Biochemist: The target is a bacterial nitrate ABC transporter, ATPase subunits C and D, with this sequence: MSSFVEIKGIEKEFNLQDGNKNIVLKEINLDIKQGDFISLIGHSGCGKSTLLNIVAGLEKPTEGSVKVDGQLVKQPFRDRMVVFQNYSLLPWLTAWENIALFVNKAMPRKSTHERNQIIASHLEMVGLKDAANKKPSQLSGGMKQRVALARALAIQPKLLLLDEPFGALDALTRGSLQIELMRICNICHITTIMVTHDIDEALLLSDQVVMLNNGPAATIGQVLDVPLEHPRSIDMMNDPKYHVLRHEMMQFLQNQERAKYSQV

The starting nanobody, numbered sequentially, is: QVQLVESGGGLVQAEGSLRLSCLVSGDYSSVFAMGWYRQAPGKQREFVARILPAGNIKYADSVRGRFTISKDNSKKTLYLQMGSLQPEDTAVYYCRLDSSGAYWGQGTQVTVSS

The two are predicted to dock like this:
């Protein structure tokens, strides 16, 4: 299969209040294979989240187009599910009810029993069976993230989009959830795009890392293949390939920092 | 706690058919993914097929079009209908269930003679 997600000629600019234009992305071209996990990496403000939102249909590109499974992206749709850093859980609904809202809308022809089994299986998969009746105010940040992930996956989207999904979590919780995400993506064979600042997180989870140049008018600087064997764990640090890949990413980011100072 | 019992293996001639069954005991309501793997002697265990809670199915390329995975929720049973069997399909076939963790059956031998 040649390409499942086609990002072609994407350019994005915003009009500022003073009448000037802020060009955030320029000439972005990227093809993603079905089932691949891709990370977008770059310095803060380089347009990573803007690109993710364009792929989601939440942001309209100024130029260019995105296709997913052969269909042009014009607006948000359930085939492309976003897990935001802020979780976006409905605070008056329990964990169960947050997932049920999506499942009931997406699967009206399934019986109530079948839908309930889907909800239960996704809560179990993220380890929250015993928290099903808790509202978001009763959940830790890690638990809220697991509910958001379960909700997104319960309707079997074609594309999973993750916007800094582990950014607010302590190191132990982050590590646990990263391993679970890797297992889930492998089982589901779901195409995934993740925005992150964390180099080691990208190497743990990704088949490719897409590194964006600094803004304004950010372009793709480098696309790095990650040929580390699955399943991955912290033991990947014993593989010489890990250190070569990590060094290459660090060098890219350092060169971006040096270029910033040279322009000042 | 979940336990998996496979059945339906045996000896069959090339081009023949077999149906494997996997009975799930324990908390079936929490089952996320159900699938089949196989392992030939001296080789690594390889993916064959899996089915997700809403019915999405994936097959390995080597079995696509010849094997059919299905489930019967009322009987808590996973099936693998294997058709057009070839000697290369000879292996121990394992049922796998994913929930918060992974569970494996003990396996059932399938032998395809030429």

Structural biologist: All the structures and binding effects we discuss are computed, not measured.

Biochemist: The first step is P53I in CDR2, where the binder's Pro53 rests against the target's Ile118, Ser121 and His122. Does it improve predicted binding?

Structural biologist: Yes, and it becomes the reference. Ile53 touches only Ile118 and Ser121, but a branched hydrophobic side chain may fit this helix better than proline's ring.

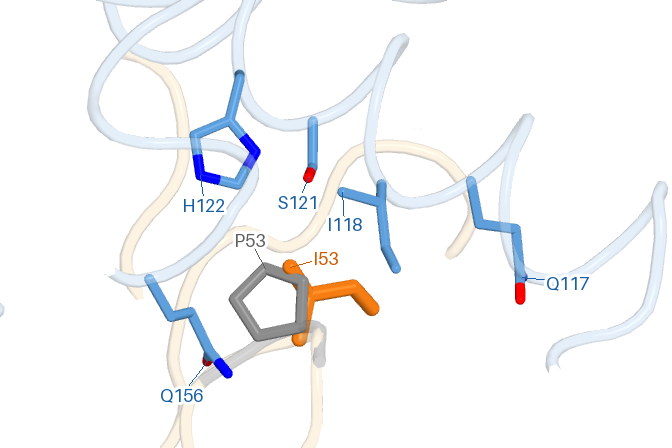
P53I beside target Ile118, Ser121 and His122, with the old side chain gray, the new one orange and target residues blue. Dashes in these pictures mark polar contacts in a single prediction; only those that persist from model to model count as bonds in the text.

Biochemist: Next is S29G+I53V. Ser29 in CDR1 grazes the target's Gln117, while Ile53 meets Ile118 and Ser121. Is binding preserved, improved or reduced?

Structural biologist: Improved, by prediction, so both swaps carry forward. Val53 keeps those partners, and Gly29 brushes target Glu124. The binder's Ser30 gains contact with Ala120 and Ser121 and a backbone hydrogen bond to Glu124. Glycine may let CDR1 settle closer, though neither swap is isolated.

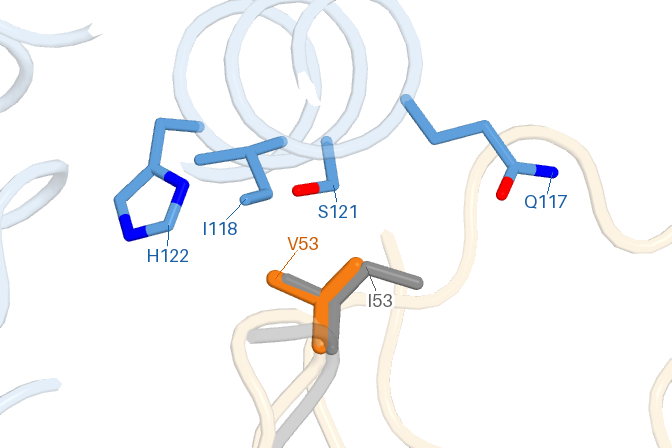
I53V beside target Ile118 and Ser121.

Biochemist: Take S30T+N56G+D98N. Ser30 has those contacts, Asn56 in CDR2 touches target Gln156, and Asp98 in CDR3 forms a salt bridge with target Arg183 while touching Ile187. Could this cost some grip?

Structural biologist: Yes, the modelled grip loosens greatly, and the reference stands. Thr30 loses Ala120 and the backbone bond to Glu124, Gly56 bonds to Gln156 through its backbone, and Asn98 loses the salt bridge. Several losses may add up.

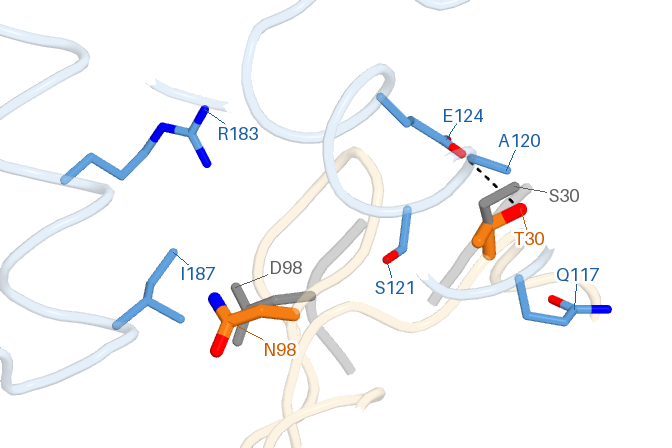
S30T and D98N with target Ala120, Ser121, Glu124, Arg183 and Ile187.

Biochemist: Should D98N alone, replacing that partner of target Arg183, count as a gain of binding?

Structural biologist: No, it is predicted to lose binding and is dropped. Asn98 still touches Ile187, but a neutral amide cannot form the salt bridge, which probably matters in this pose. The binder's Ser30 also loses some contacts.

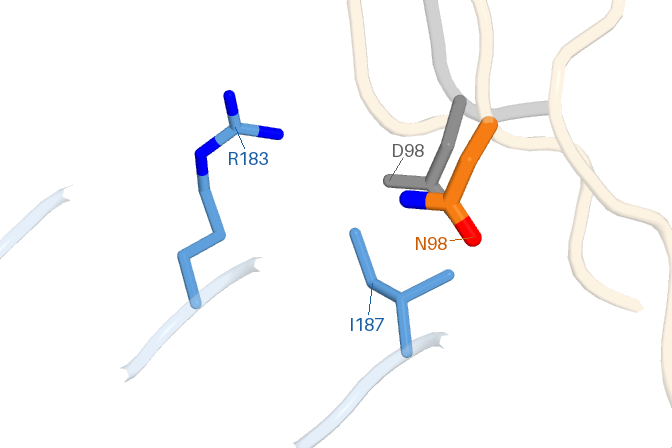
D98N with target Arg183 and Ile187.

Biochemist: Now A54G in CDR2. Ala54 touches the target's Ile118 and Gln156, and its backbone hydrogen-bonds to Lys110. Is the binder worse after this than the reference?

Structural biologist: Yes, it is expected to bind worse, so Ala54 stays. Gly54 keeps the backbone bond but loses both other contacts, and Ser30's hold weakens again. The methyl group seems useful in this setting.

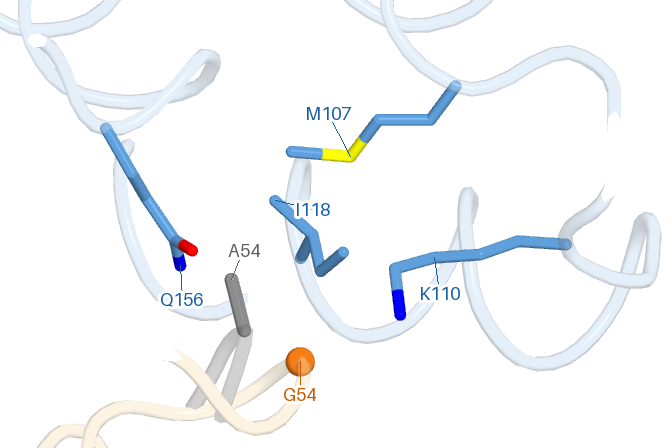
A54G with target Lys110, Ile118 and Gln156.

Biochemist: A54G+N56G removes that methyl along with the Asn56 side chain lying against target Gln156. Is this variant a poorer binder?

Structural biologist: Yes, far poorer in the model, and it is discarded. Both glycines make backbone bonds, to Lys110 and Gln156 respectively, but the side-chain packing is gone. Since this fares worse than A54G alone, Asn56 probably helps, perhaps by keeping CDR2 from becoming too flexible.

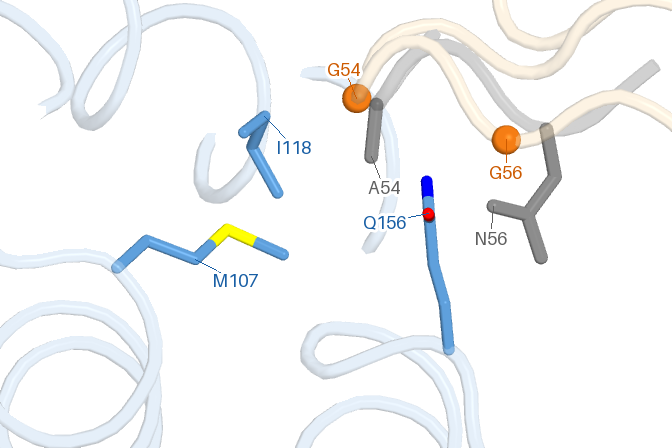
A54G and N56G with target Ile118 and Gln156.

Biochemist: Then R50Y+A54Y+K58L, all in CDR2. Arg50 hydrogen-bonds to the backbone of target Ile187 and Cys188, Ala54 sits by Lys110, Ile118 and Gln156, and Lys58 lies against His189. Does this improve binding?

Structural biologist: No, predicted binding is much worse, and the reference holds. No reliable complex emerges, so the new contacts are unknown. Losing arginine's hydrogen bonds or crowding position 54 could each contribute.

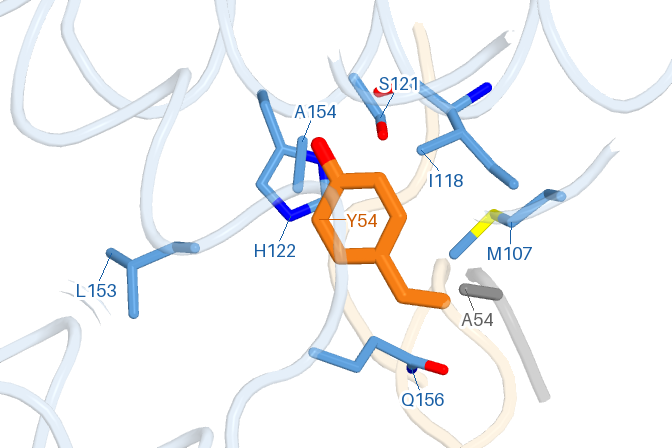
A54Y laid onto the earlier pose, near target Ile118 and Gln156.

Biochemist: Consider S30G+G55A+S100L. Ser30 hydrogen-bonds to target Glu124, Gly55 in CDR2 skims Gln156, and the backbone of Ser100 in CDR3 bonds to Arg183. Is binding preserved, improved or reduced?

Structural biologist: Sharply reduced, computationally, so nothing is kept. The binder's placement becomes uncertain. Ser30's hydroxyl may be missed, or the larger residues may not fit, but these effects cannot be separated.

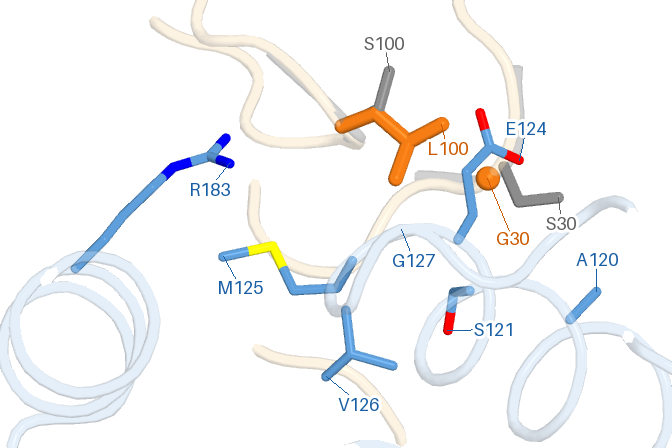
S30G and S100L laid onto the earlier pose, near target Ser121, Glu124 and Arg183.

Biochemist: Next, A54G+D98N+A102E. Ala54 contacts target Lys110, Ile118 and Gln156, Asp98 pairs with Arg183, and Ala102 in CDR3 only grazes that arginine. Could this cost some grip?

Structural biologist: No, the predicted grip tightens, making this the reference. The pose shifts: the binder's framework Gln44 gains a hydrogen bond to target Glu229, Phe32 reaches Ser121 and Leu52 meets Gln156, while Ser30 loses contacts. Gly54 keeps Lys110, Asn98 keeps Ile187, and Glu102 finds no steady partner.

Two swaps that hurt separately thus belong to a better combination. The contacts do not explain why, since A54G alone brings the same new ones, and A102E is never isolated.

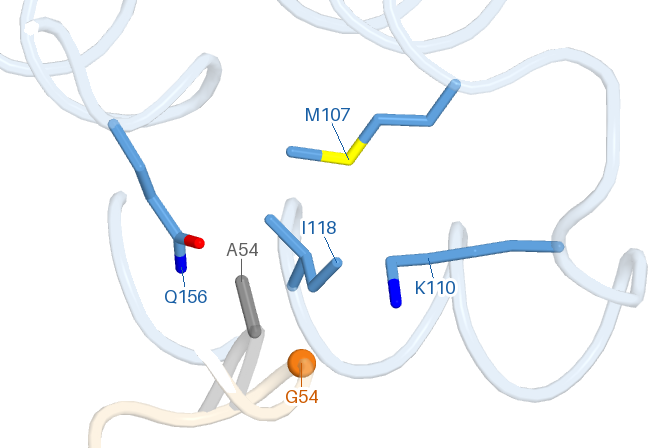
A54G with target Lys110, Ile118 and Gln156.

Biochemist: G54L replaces the glycine whose backbone bonds to target Lys110. Should it count as a gain of binding?

Structural biologist: No, the model shows a large loss, so Gly54 stays. Leu54 reaches target Glu114 and Ile118 but gives up the Lys110 bond, and the binder's Leu52 and Val53 each lose a contact. Its bulk probably pushes the loop out of place.

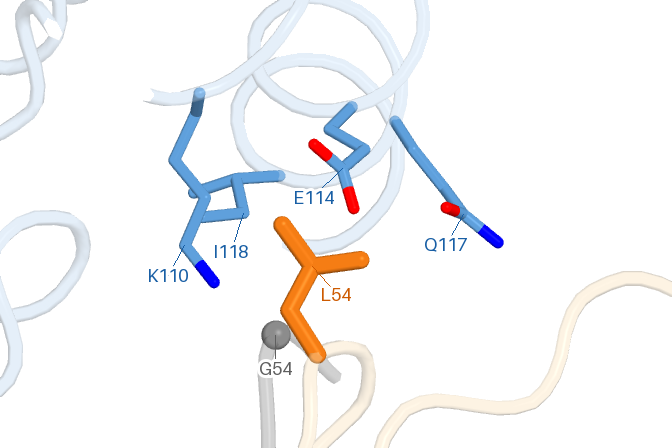
G54L with target Lys110, Glu114 and Ile118.

Biochemist: V53P restores the original proline. Val53 nestles against target Gln117, Ile118 and Ser121, with a backbone hydrogen bond to Gln156. Is the binder worse afterward?

Structural biologist: Yes, it is predicted to bind far worse, with no dependable pose, so valine remains. As in the first step, a branched side chain seems to suit this spot better. Proline also restricts the backbone and lacks an amide hydrogen to donate.

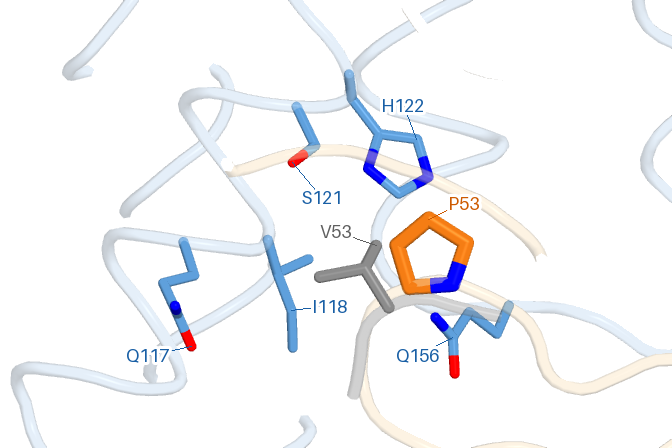
V53P laid onto the earlier pose, near target Gln117, Ile118, Ser121 and Gln156.

Biochemist: Now F32N in CDR1. Phe32 lies among the target's Ser121, His122, Met125, Ile187 and Cys188. Is this variant a poorer binder than the reference?

Structural biologist: Yes, much poorer by prediction, and it is set aside. Asn32 hydrogen-bonds to Ser121 and touches Met125 but loses the rest. A small polar group apparently cannot replace a ring spanning this largely hydrophobic patch between helices.

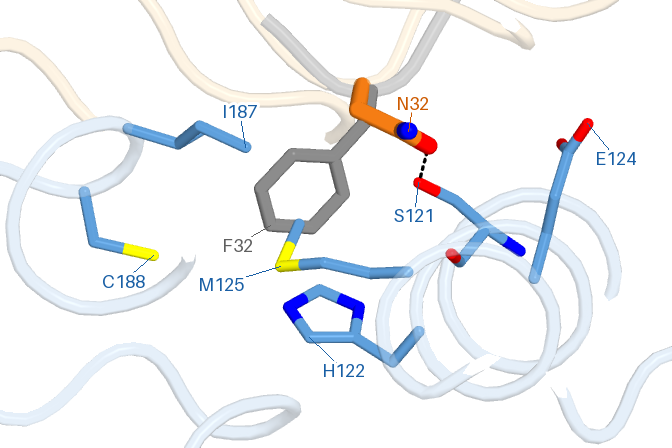
F32N with target Ser121, His122, Met125, Ile187 and Cys188.

Biochemist: Take G54E+Y59P+R96P. The backbones of Gly54 and Tyr59 in CDR2 bond to target Lys110 and Gln34 respectively, and Arg96 in CDR3 bonds to Asn186 and touches Ile187. Does this improve binding?

Structural biologist: No, computed binding falls steeply, and the reference is unchanged. The model finds no convincing arrangement. Glutamate may crowd position 54, and the prolines may distort the backbone, but no single swap can be blamed.

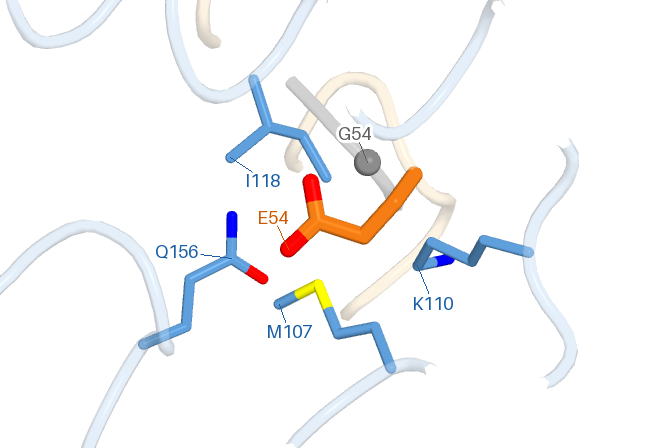
G54E laid onto the earlier pose, near target Lys110, Ile118 and Gln156.

Biochemist: F32Y+Y59G+R96D changes the ring on the target's hydrophobic patch and the partners of its Gln34 and Asn186. Is binding preserved, improved or reduced?

Structural biologist: Greatly reduced in the prediction, so all three are dropped. Without a trustworthy pose, I can only suggest that the added hydroxyl fits poorly, glycine loosens the backbone, or the short, negative aspartate cannot stand in for Arg96.

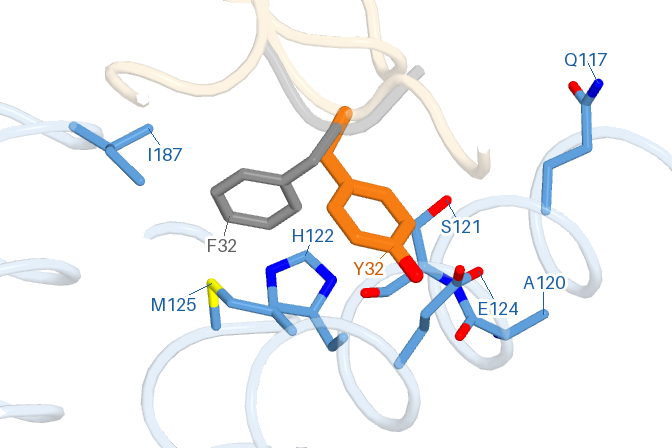
F32Y laid onto the earlier pose, near target Ser121, His122, Met125 and Ile187.

Biochemist: In F32P+S100D, Phe32 starts on that same patch, while Ser100 just brushes target Glu124. Could this cost some grip?

Structural biologist: Yes, the expected grip loosens severely, leaving the reference in place. No clear binding mode appears. Proline removes the aromatic ring, and aspartate might repel Glu124, though their shares are unknown.

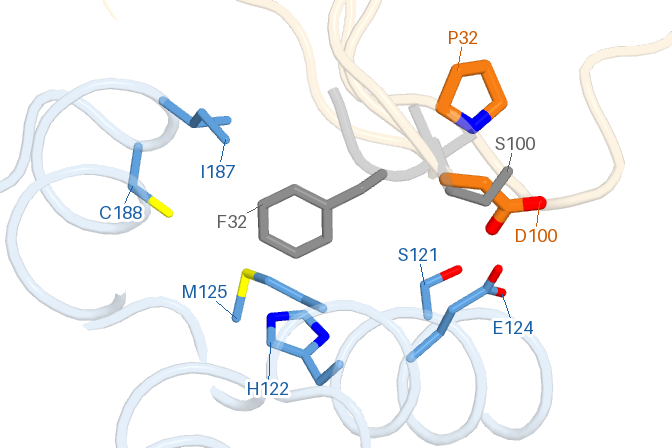
F32P and S100D laid onto the earlier pose, near target Glu124, Met125 and Ile187.

Biochemist: Which design is best overall?

Structural biologist: The one carrying S29G+P53V+A54G+D98N+A102E, predicted to bind far better than the start, with a confidently modelled interface: QVQLVESGGGLVQAEGSLRLSCLVSGDYGSVFAMGWYRQAPGKQREFVARILVGGNIKYADSVRGRFTISKDNSKKTLYLQMGSLQPEDTAVYYCRLNSSGEYWGQGTQVTVSS

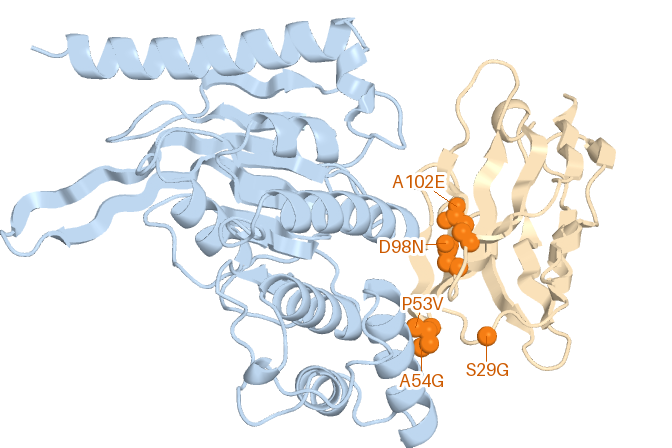
The whole final complex, with the target pale blue, the binder pale orange and side chains that differ from the start as orange spheres.

Biochemist: What does this target want from a binder?

Structural biologist: The predictions favor phenylalanine at binder position 32, covering the target patch around Met125, Ile187 and Cys188. They favor a branched hydrophobic residue at 53 against Ile118 and Ser121, and a small one at 54 whose backbone can reach Lys110.

Around these, the binder's Arg50, Lys58 and Arg96 offer long hydrogen-bonding side chains to the target's Asn186 to His189 stretch, Leu52 and Asn56 meet Gln156, and framework residues reach Gln34 and Glu229. Their individual worth is less certain, since none is swapped alone.

The models argue against a small polar residue at 32, proline at 53 and bulk at 54. Context matters too: Gly54 and Asn98 come out ahead only when combined with each other and Glu102, and each is unfavorable alone.